# Designing a minibinder for a Crp-like helix-turn-helix protein

The target is a Crp-like helix-turn-helix domain-containing protein from Eubacteriales, possibly just one domain of it.

Target sequence: MTLTDSSLRYLLAIHHLAQQSTEVSSLALAQAMGVTKPSVTSILTSLMKQGVIVRRRYGKIYITDRGVLYARYYDELVEKILQHFPLAGEGFTPEECYSAAVAMAVSLPAREIDEKCESLYGEDCREGS

Starting binder: MSAAFRRFASRFAHLMREFEGEERLLAEFFLLLLFARRNGGSSEEAREEFRRFVRELREERRR

Structure prediction before any mutation:
Amino acid sequence: MTLTDSSLRYLLAIHHLAQQSTEVSSLALAQAMGVTKPSVTSILTSLMKQGVIVRRRYGKIYITDRGVLYARYYDELVEKILQHFPLAGEGFTPEECYSAAVAMAVSLPAREIDEKCESLYGEDCREGS
Amino acid sequence: MSAAFRRFASRFAHLMREFEGEERLLAEFFLLLLFARRNGGSSEEAREEFRRFVRELREERRR
Repeated sequence: MTLTDSSLRYLLAIHHLAQQSTEVSSLALAQAMGVTKPSVTSILTSLMKQGVIVRRRYGKIYITDRGVLYARYYDELVEKILQHFPLAGEGFTPEECYSAAVAMAVSLPAREIDEKCESLYGEDCREGS
Repeated sequence: MSAAFRRFASRFAHLMREFEGEERLLAEFFLLLLFARRNGGSSEEAREEFRRFVRELREERRR
């Protein structure tokens, strides 16, 4: 699975929103990310192609079981990066550190989580299960 | 690495002493990503610069 900084940030945002509500909409996601609704469309298409979300009628977004596995893995990795490199008190904002931690996380090898997902759901999870 | 990055990174030399080996490389990469964000650079440029740095270190170790 190949993620960009942006796609990982969106996956994590969808995961966090889903924990707070039964429904995640593209509008709610755009508002949470501070962007326009059209800006979200291409990233959602990429996430769907990777099998981590599905889109339903009326703009609803659901995270898949594969998506939850990746989101939990990356939430934990980002948290570990932030704890290991505590630069927030060195003149960086928490937002800056989080963005850098996300960028670092996507640059690290993902073999462990890719193999775990493959063993649980098969080699091609993109089709939504 | 640019001179601007080296000046930036020197401010964190005391924290960098806590990291050795692979962790030191990761700490330097994290600083490079923060520097890029502050100066309007991209994470992709930071990754490319970091890959170049690691490659140079590996070539030096083979001498």

Nothing here is measured in a lab: the structures are computed, and each outcome rests on a predicted score for the interface.

## Round 1: p.Leu15Tyr

What happens when a leucine in the binder's first helix becomes aromatic? The variant is predicted to bind better and becomes the reference. Leu15 lies against target Glu90, whereas Tyr15 meets target Leu87, probably a better partner for a large, mostly nonpolar side chain. Binder Phe12 also shifts from Glu90 to Leu87, and binder Leu26 gains target Phe85.

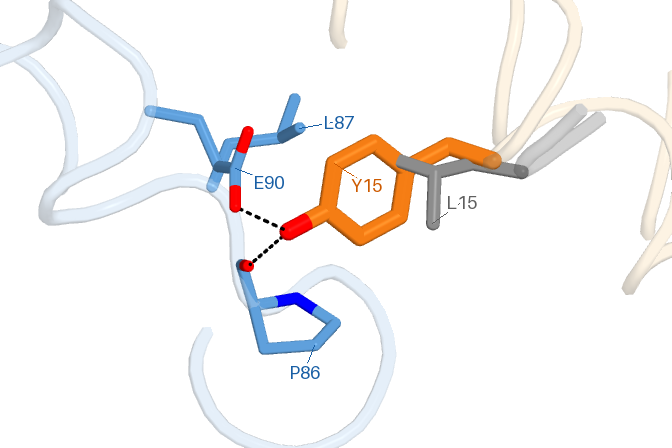
The p.Leu15Tyr swap near target Pro86, Leu87 and Glu90, with the old side chain gray, the new one orange and target residues blue. Each close-up shows one of several predicted models, with close polar atoms joined by dashes; the text follows the consensus of the predictions, so the two can differ.

## Round 2: p.Glu28Val + p.Phe30Tyr

What if the second helix loses a charge and gains a hydroxyl? The pair is superior by the score, and both swaps carry forward. Binder Tyr30 keeps the phenylalanine's contacts with target Ile81, Phe85, Leu87, Ala100, Ala101 and Met104, and now hydrogen-bonds to the backbone of target Cys97. Neither Glu28 nor Val28 consistently touches the target. The new bond is a plausible cause, but neither swap is tested alone.

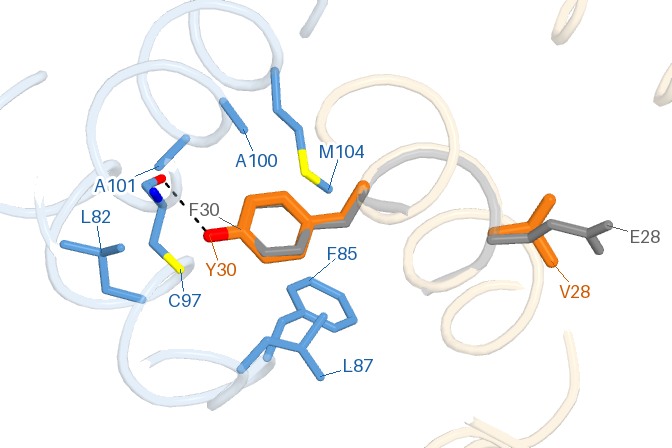
The p.Glu28Val + p.Phe30Tyr swaps, with target Phe85, Leu87, Cys97, Ala100 and Met104.

## Round 3: p.Phe8Ile + p.Phe29Asn

How does the binder respond to replacing a ring in each of its first two helices? It is predicted to bind far worse. In the reference, Phe8 rests on target Phe92, and Phe29 on target Met104 and Ser107. The variant cannot be placed reliably, so its contacts are unknown, and either swap could be responsible.

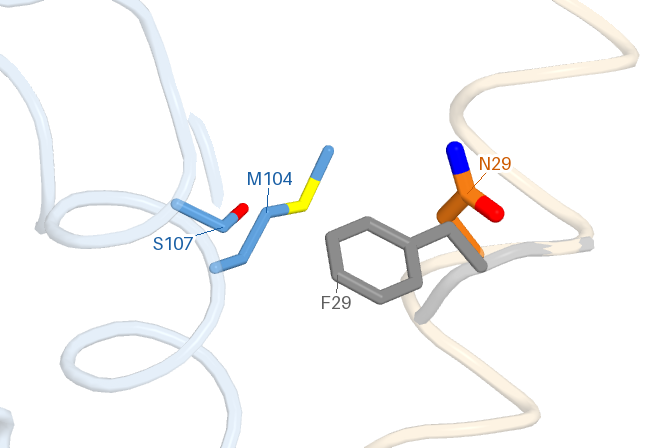
The p.Phe29Asn swap beside target Met104 and Ser107.

## Round 4: p.Phe12Val + p.Leu26Lys

What do a smaller side chain in the first helix and a charge in the second do? Together they are far inferior by the score. Binder Phe12 normally touches target Leu87 and Phe92, and binder Leu26 touches target Phe85 and Met104. No dependable binding arrangement emerges. Valine may leave a gap, and lysine may suit those oily partners poorly.

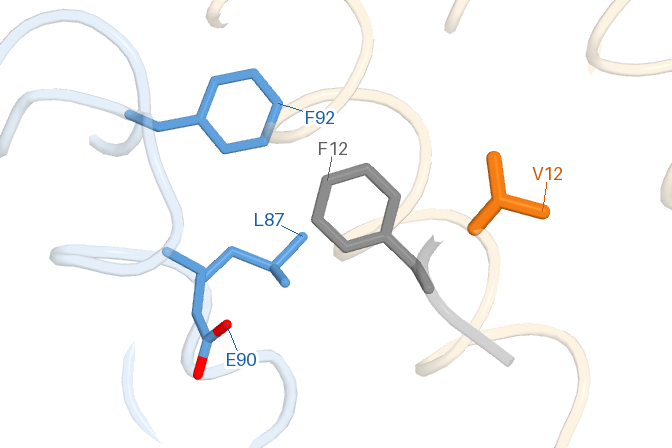
The p.Phe12Val swap, laid onto the earlier design's pose, near target Leu87, Glu90 and Phe92.

## Round 5: p.Phe8Trp + p.Tyr15Ile

What if the first helix grows at one position and shrinks at another? Predicted binding is worse. Binder Trp8 keeps the contact with target Phe92. Ile15 retains target Leu87 but trades target Phe85 for Glu90, and binder Phe12 loses Leu87. This partly reverses the changes of round 1, suggesting that position 15 prefers a ring, though tryptophan may contribute to the decline.

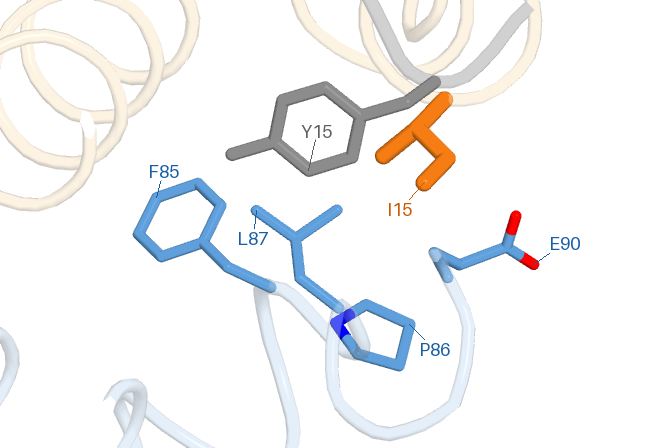
The p.Tyr15Ile swap among target Phe85, Pro86, Leu87 and Glu90.

## Round 6: p.Glu23Leu + p.Tyr30Pro

How do a leucine and a proline fare in the second helix? The score rates the variant far inferior. Binder Glu23 only grazes target His84 and Phe85, but binder Tyr30 fills a broad nonpolar site and bonds to target Cys97. The variant's position on the target is uncertain. Proline is the likelier cause, since it removes that ring and tends to disrupt helices.

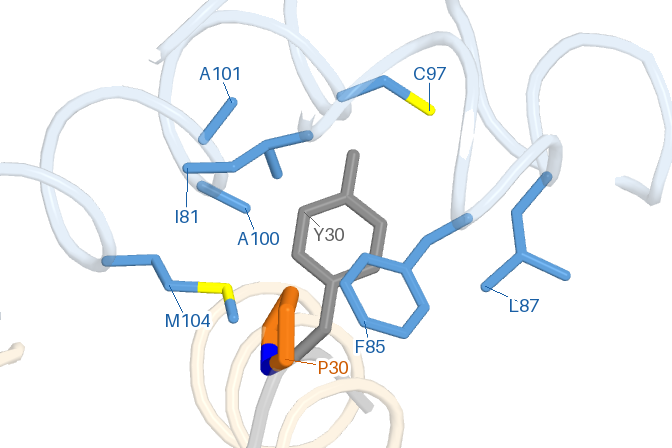
The p.Tyr30Pro swap, laid onto the earlier design's pose, with target Ile81, Phe85, Cys97 and Met104.

## Round 7: p.Ala27Gln

What does a longer, polar side chain do at this second-helix position? It leaves the design predicted to bind far worse. Gln27 touches target Phe85 just as Ala27 does. Binder Tyr15 even gains target Pro86 and a hydrogen bond to the His84 backbone, while binder Arg37 forms a salt bridge with target Glu95. These contacts do not explain the drop; perhaps glutamine is too bulky or polar beside Phe85.

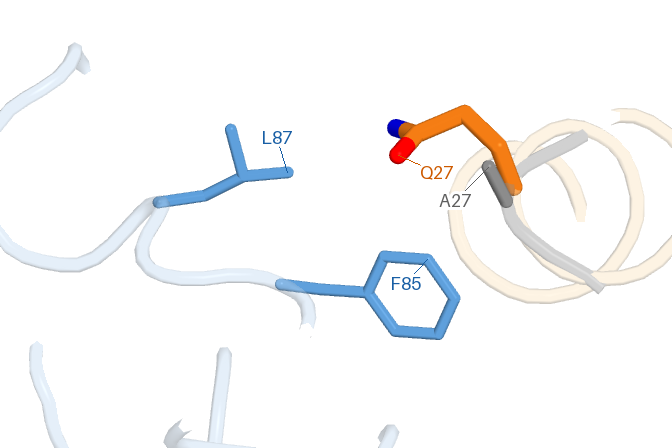
The p.Ala27Gln swap next to target Phe85 and Leu87.

## Round 8: p.Phe12Tyr + p.Tyr15Phe

Does it matter which of two first-helix rings carries a hydroxyl? The exchanged version is predicted to bind better and takes over as the reference. Binder Tyr12 keeps target Leu87 and Phe92 and adds a hydrogen bond to the backbone of target Glu90. Phe15 touches target Phe85 and Leu87, as Tyr15 does. The hydroxyl seems better placed at position 12, where it finds a partner, although the two swaps are not separated.

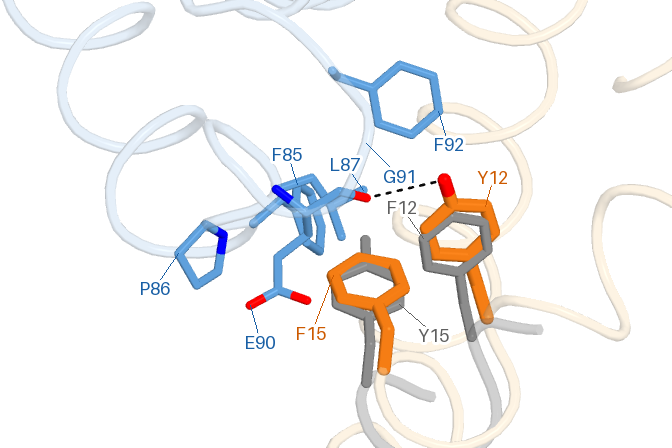
The p.Phe12Tyr + p.Tyr15Phe swaps along target Phe85, Leu87, Glu90 and Phe92.

## Round 9: p.Phe15Val

How does a short, branched side chain compare with the ring at binder position 15? It is far inferior by the score. Val15 still touches target Leu87 but loses Phe85, and binder Tyr12 loses Leu87. As with leucine and isoleucine here, the neighbor at position 12 misses Leu87, so an aromatic residue may help seat both.

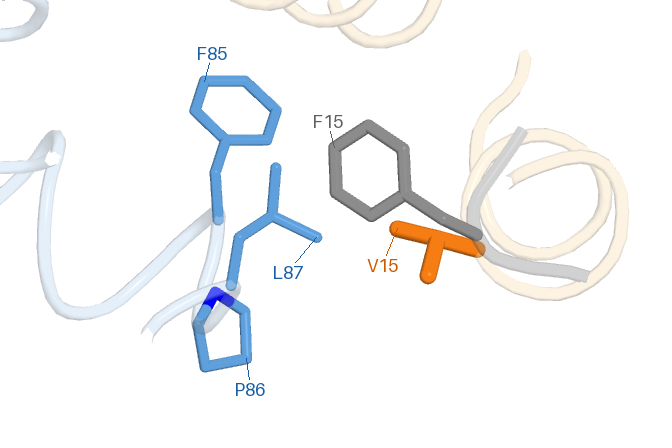
The p.Phe15Val swap beside target Phe85, Pro86 and Leu87.

## Round 10: p.Phe8Val

And what does valine do at binder position 8, earlier in the same helix? Binding is predicted to be far worse. Phe8 has only target Phe92 as a partner, yet with valine the complex has no trustworthy predicted arrangement. The ring may anchor this end of the interface or support the binder's own fold.

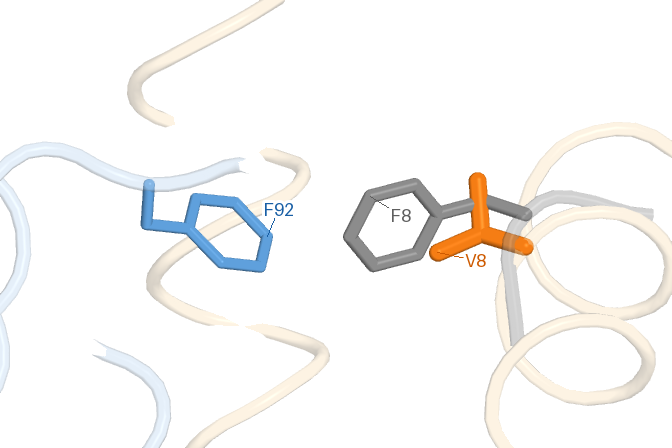
The p.Phe8Val swap, laid onto the earlier design's pose, near target Phe92.

## Round 11: p.Leu34Ala

What follows from trimming a leucine in the second helix? The design becomes far inferior by the score. Binder Leu34 sits against target Phe92, Glu96 and Ala100, while Ala34 touches only target Glu90. Binder Phe8 loses Phe92, and binder Tyr12 loses both target Leu87 and its bond to Glu90. Leucine's bulk apparently keeps the first helix and this target loop aligned.

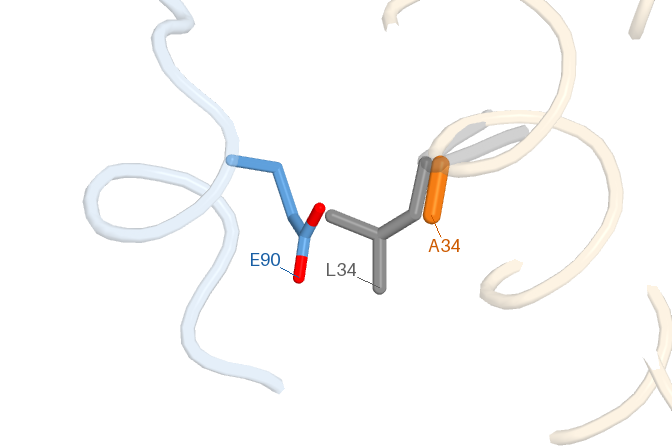
The p.Leu34Ala swap near target Glu90, with the old binder laid onto the new pose.

## Round 12: p.Leu33Met + p.Leu34Ala

What if that alanine comes with a flexible methionine next door? This pair is also predicted to bind far worse than the reference. Binder Leu33 normally meets target Ala100, Ala103 and Met104, but the variant's docking is too uncertain to read. Because p.Leu34Ala is very costly alone, we learn only that methionine does not rescue it.

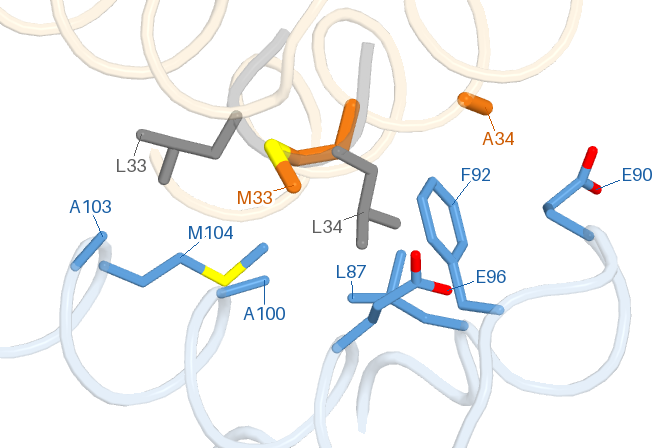
The p.Leu33Met + p.Leu34Ala swaps, with target Phe92, Glu96, Ala100, Ala103 and Met104.

## Round 13: p.Phe15Tyr + p.Phe19Tyr

What comes of adding hydroxyls in the first helix and the loop after it? The score is about level, and the reference is kept. Binder Tyr15 retains target Phe85 and Leu87. Binder Tyr19 retains target His84 and Phe85 and adds a hydrogen bond to the His84 backbone. An extra bond need not bring a net gain, perhaps because water can satisfy these groups equally well.

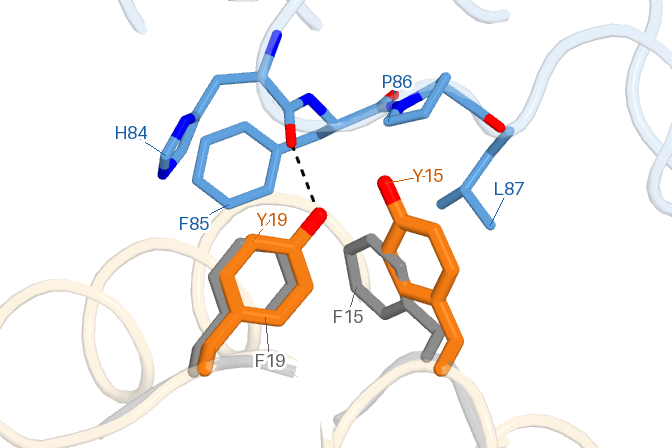
The p.Phe15Tyr + p.Phe19Tyr swaps beside target His84, Phe85, Pro86 and Leu87.

## Round 14: p.Phe29Gly + p.Tyr30Phe

What happens when the second helix gives up a whole side chain and a hydroxyl? Predicted binding is far worse. Gly29 loses target Met104 and Ser107, and Phe30 keeps its nonpolar contacts but lacks the bond to target Cys97. Binder Phe50 now reaches Met104 and Ser107, while binder Arg47 loses its hydrogen bonds to target Ala103 and Ser107. Glycine, which also destabilizes helices, probably matters more, since earlier references tolerate Phe30.

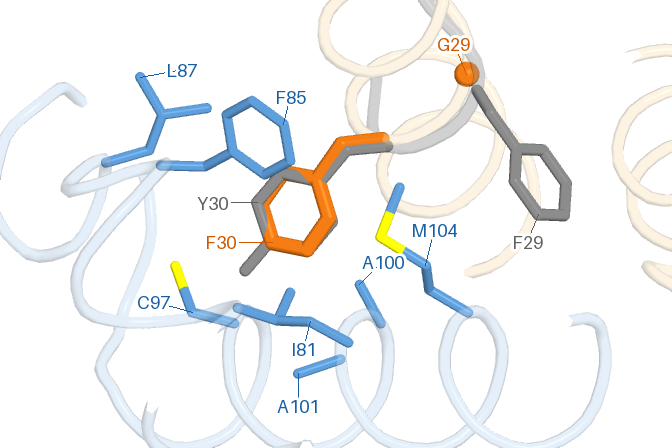
The p.Phe29Gly + p.Tyr30Phe swaps, with target Phe85, Cys97, Ala100 and Met104.

## Round 15: p.Phe19Thr + p.Phe29Met

How do threonine in the binder's loop and methionine in its second helix compare with two rings? The score puts them far below the reference. Thr19 no longer holds target His84 and Phe85, although binder Glu23 gains His84. Met29 preserves the contacts with target Met104 and Ser107. The loss at position 19 is the more visible one, but methionine may also fit less snugly.

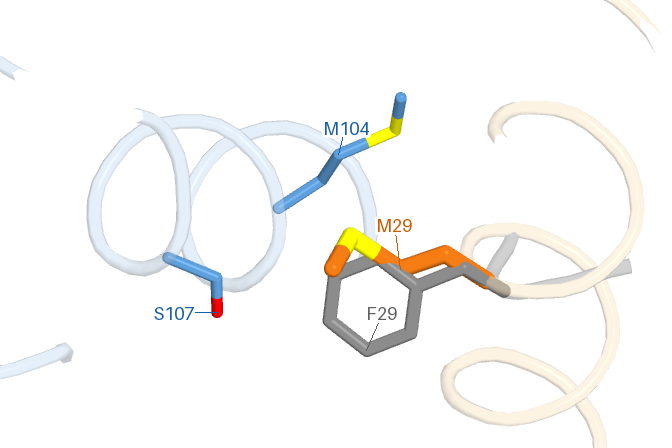
The p.Phe29Met swap against target Met104 and Ser107.

## Round 16: p.Ala27Ile + p.Phe29Ile

What do two isoleucines do in the second helix? They give a design predicted to bind far worse, with no reliable placement on the target. Ile27 may crowd target Phe85, as glutamine might, and Ile29 may cover target Met104 and Ser107 less well than a ring. Their effects cannot be separated.

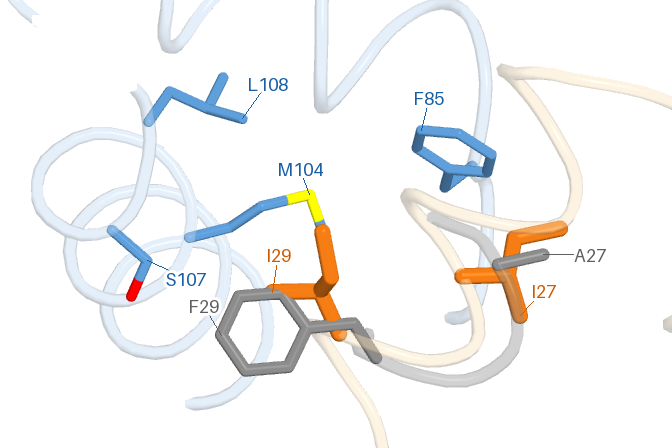
The p.Ala27Ile + p.Phe29Ile swaps near target Phe85, Met104, Ser107 and Leu108.

## What the target wants from a binder

The best design is the one from round 8, carrying p.Phe12Tyr + p.Leu15Phe + p.Glu28Val + p.Phe30Tyr relative to the start. It is predicted to bind far better than the starting binder, with a confidently modelled interface.

Final binder: MSAAFRRFASRYAHFMREFEGEERLLAVFYLLLLFARRNGGSSEEAREEFRRFVRELREERRR

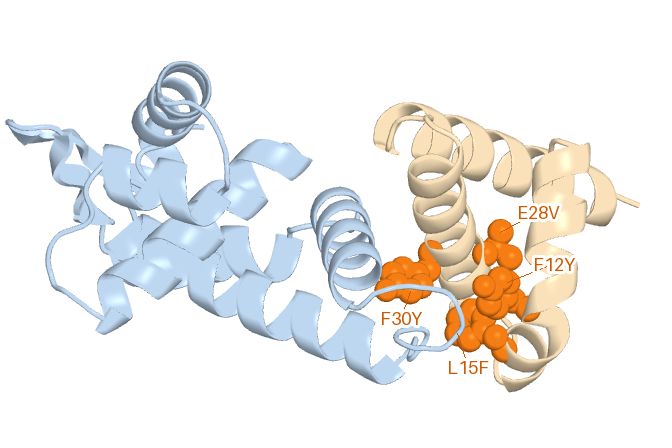
The whole final complex, with the target pale blue, the binder pale orange and side chains that differ from the start as orange spheres.

The predictions favor aromatic residues at binder positions 8, 12, 15 and 19, lining the target loop around Phe85, Leu87 and Phe92. Tyrosine appears useful at binder positions 12 and 30, where it reaches the backbones of target Glu90 and Cys97, though each arrives with a second swap.

In the second helix, the predictions favor a small Ala27 against target Phe85 and a bulky Leu34 against target Phe92 and Ala100. Binder Leu26, Phe29 and Leu33 also look worth keeping, but they are only changed in pairs. Binder Arg38 and Arg47 form modelled salt bridges with target Glu96 and Asp5, whose importance is untested.

The predictions argue against shrinking binder positions 8, 15 or 34, enlarging position 27, and probably against proline, glycine or new charges on the nonpolar face of the second helix.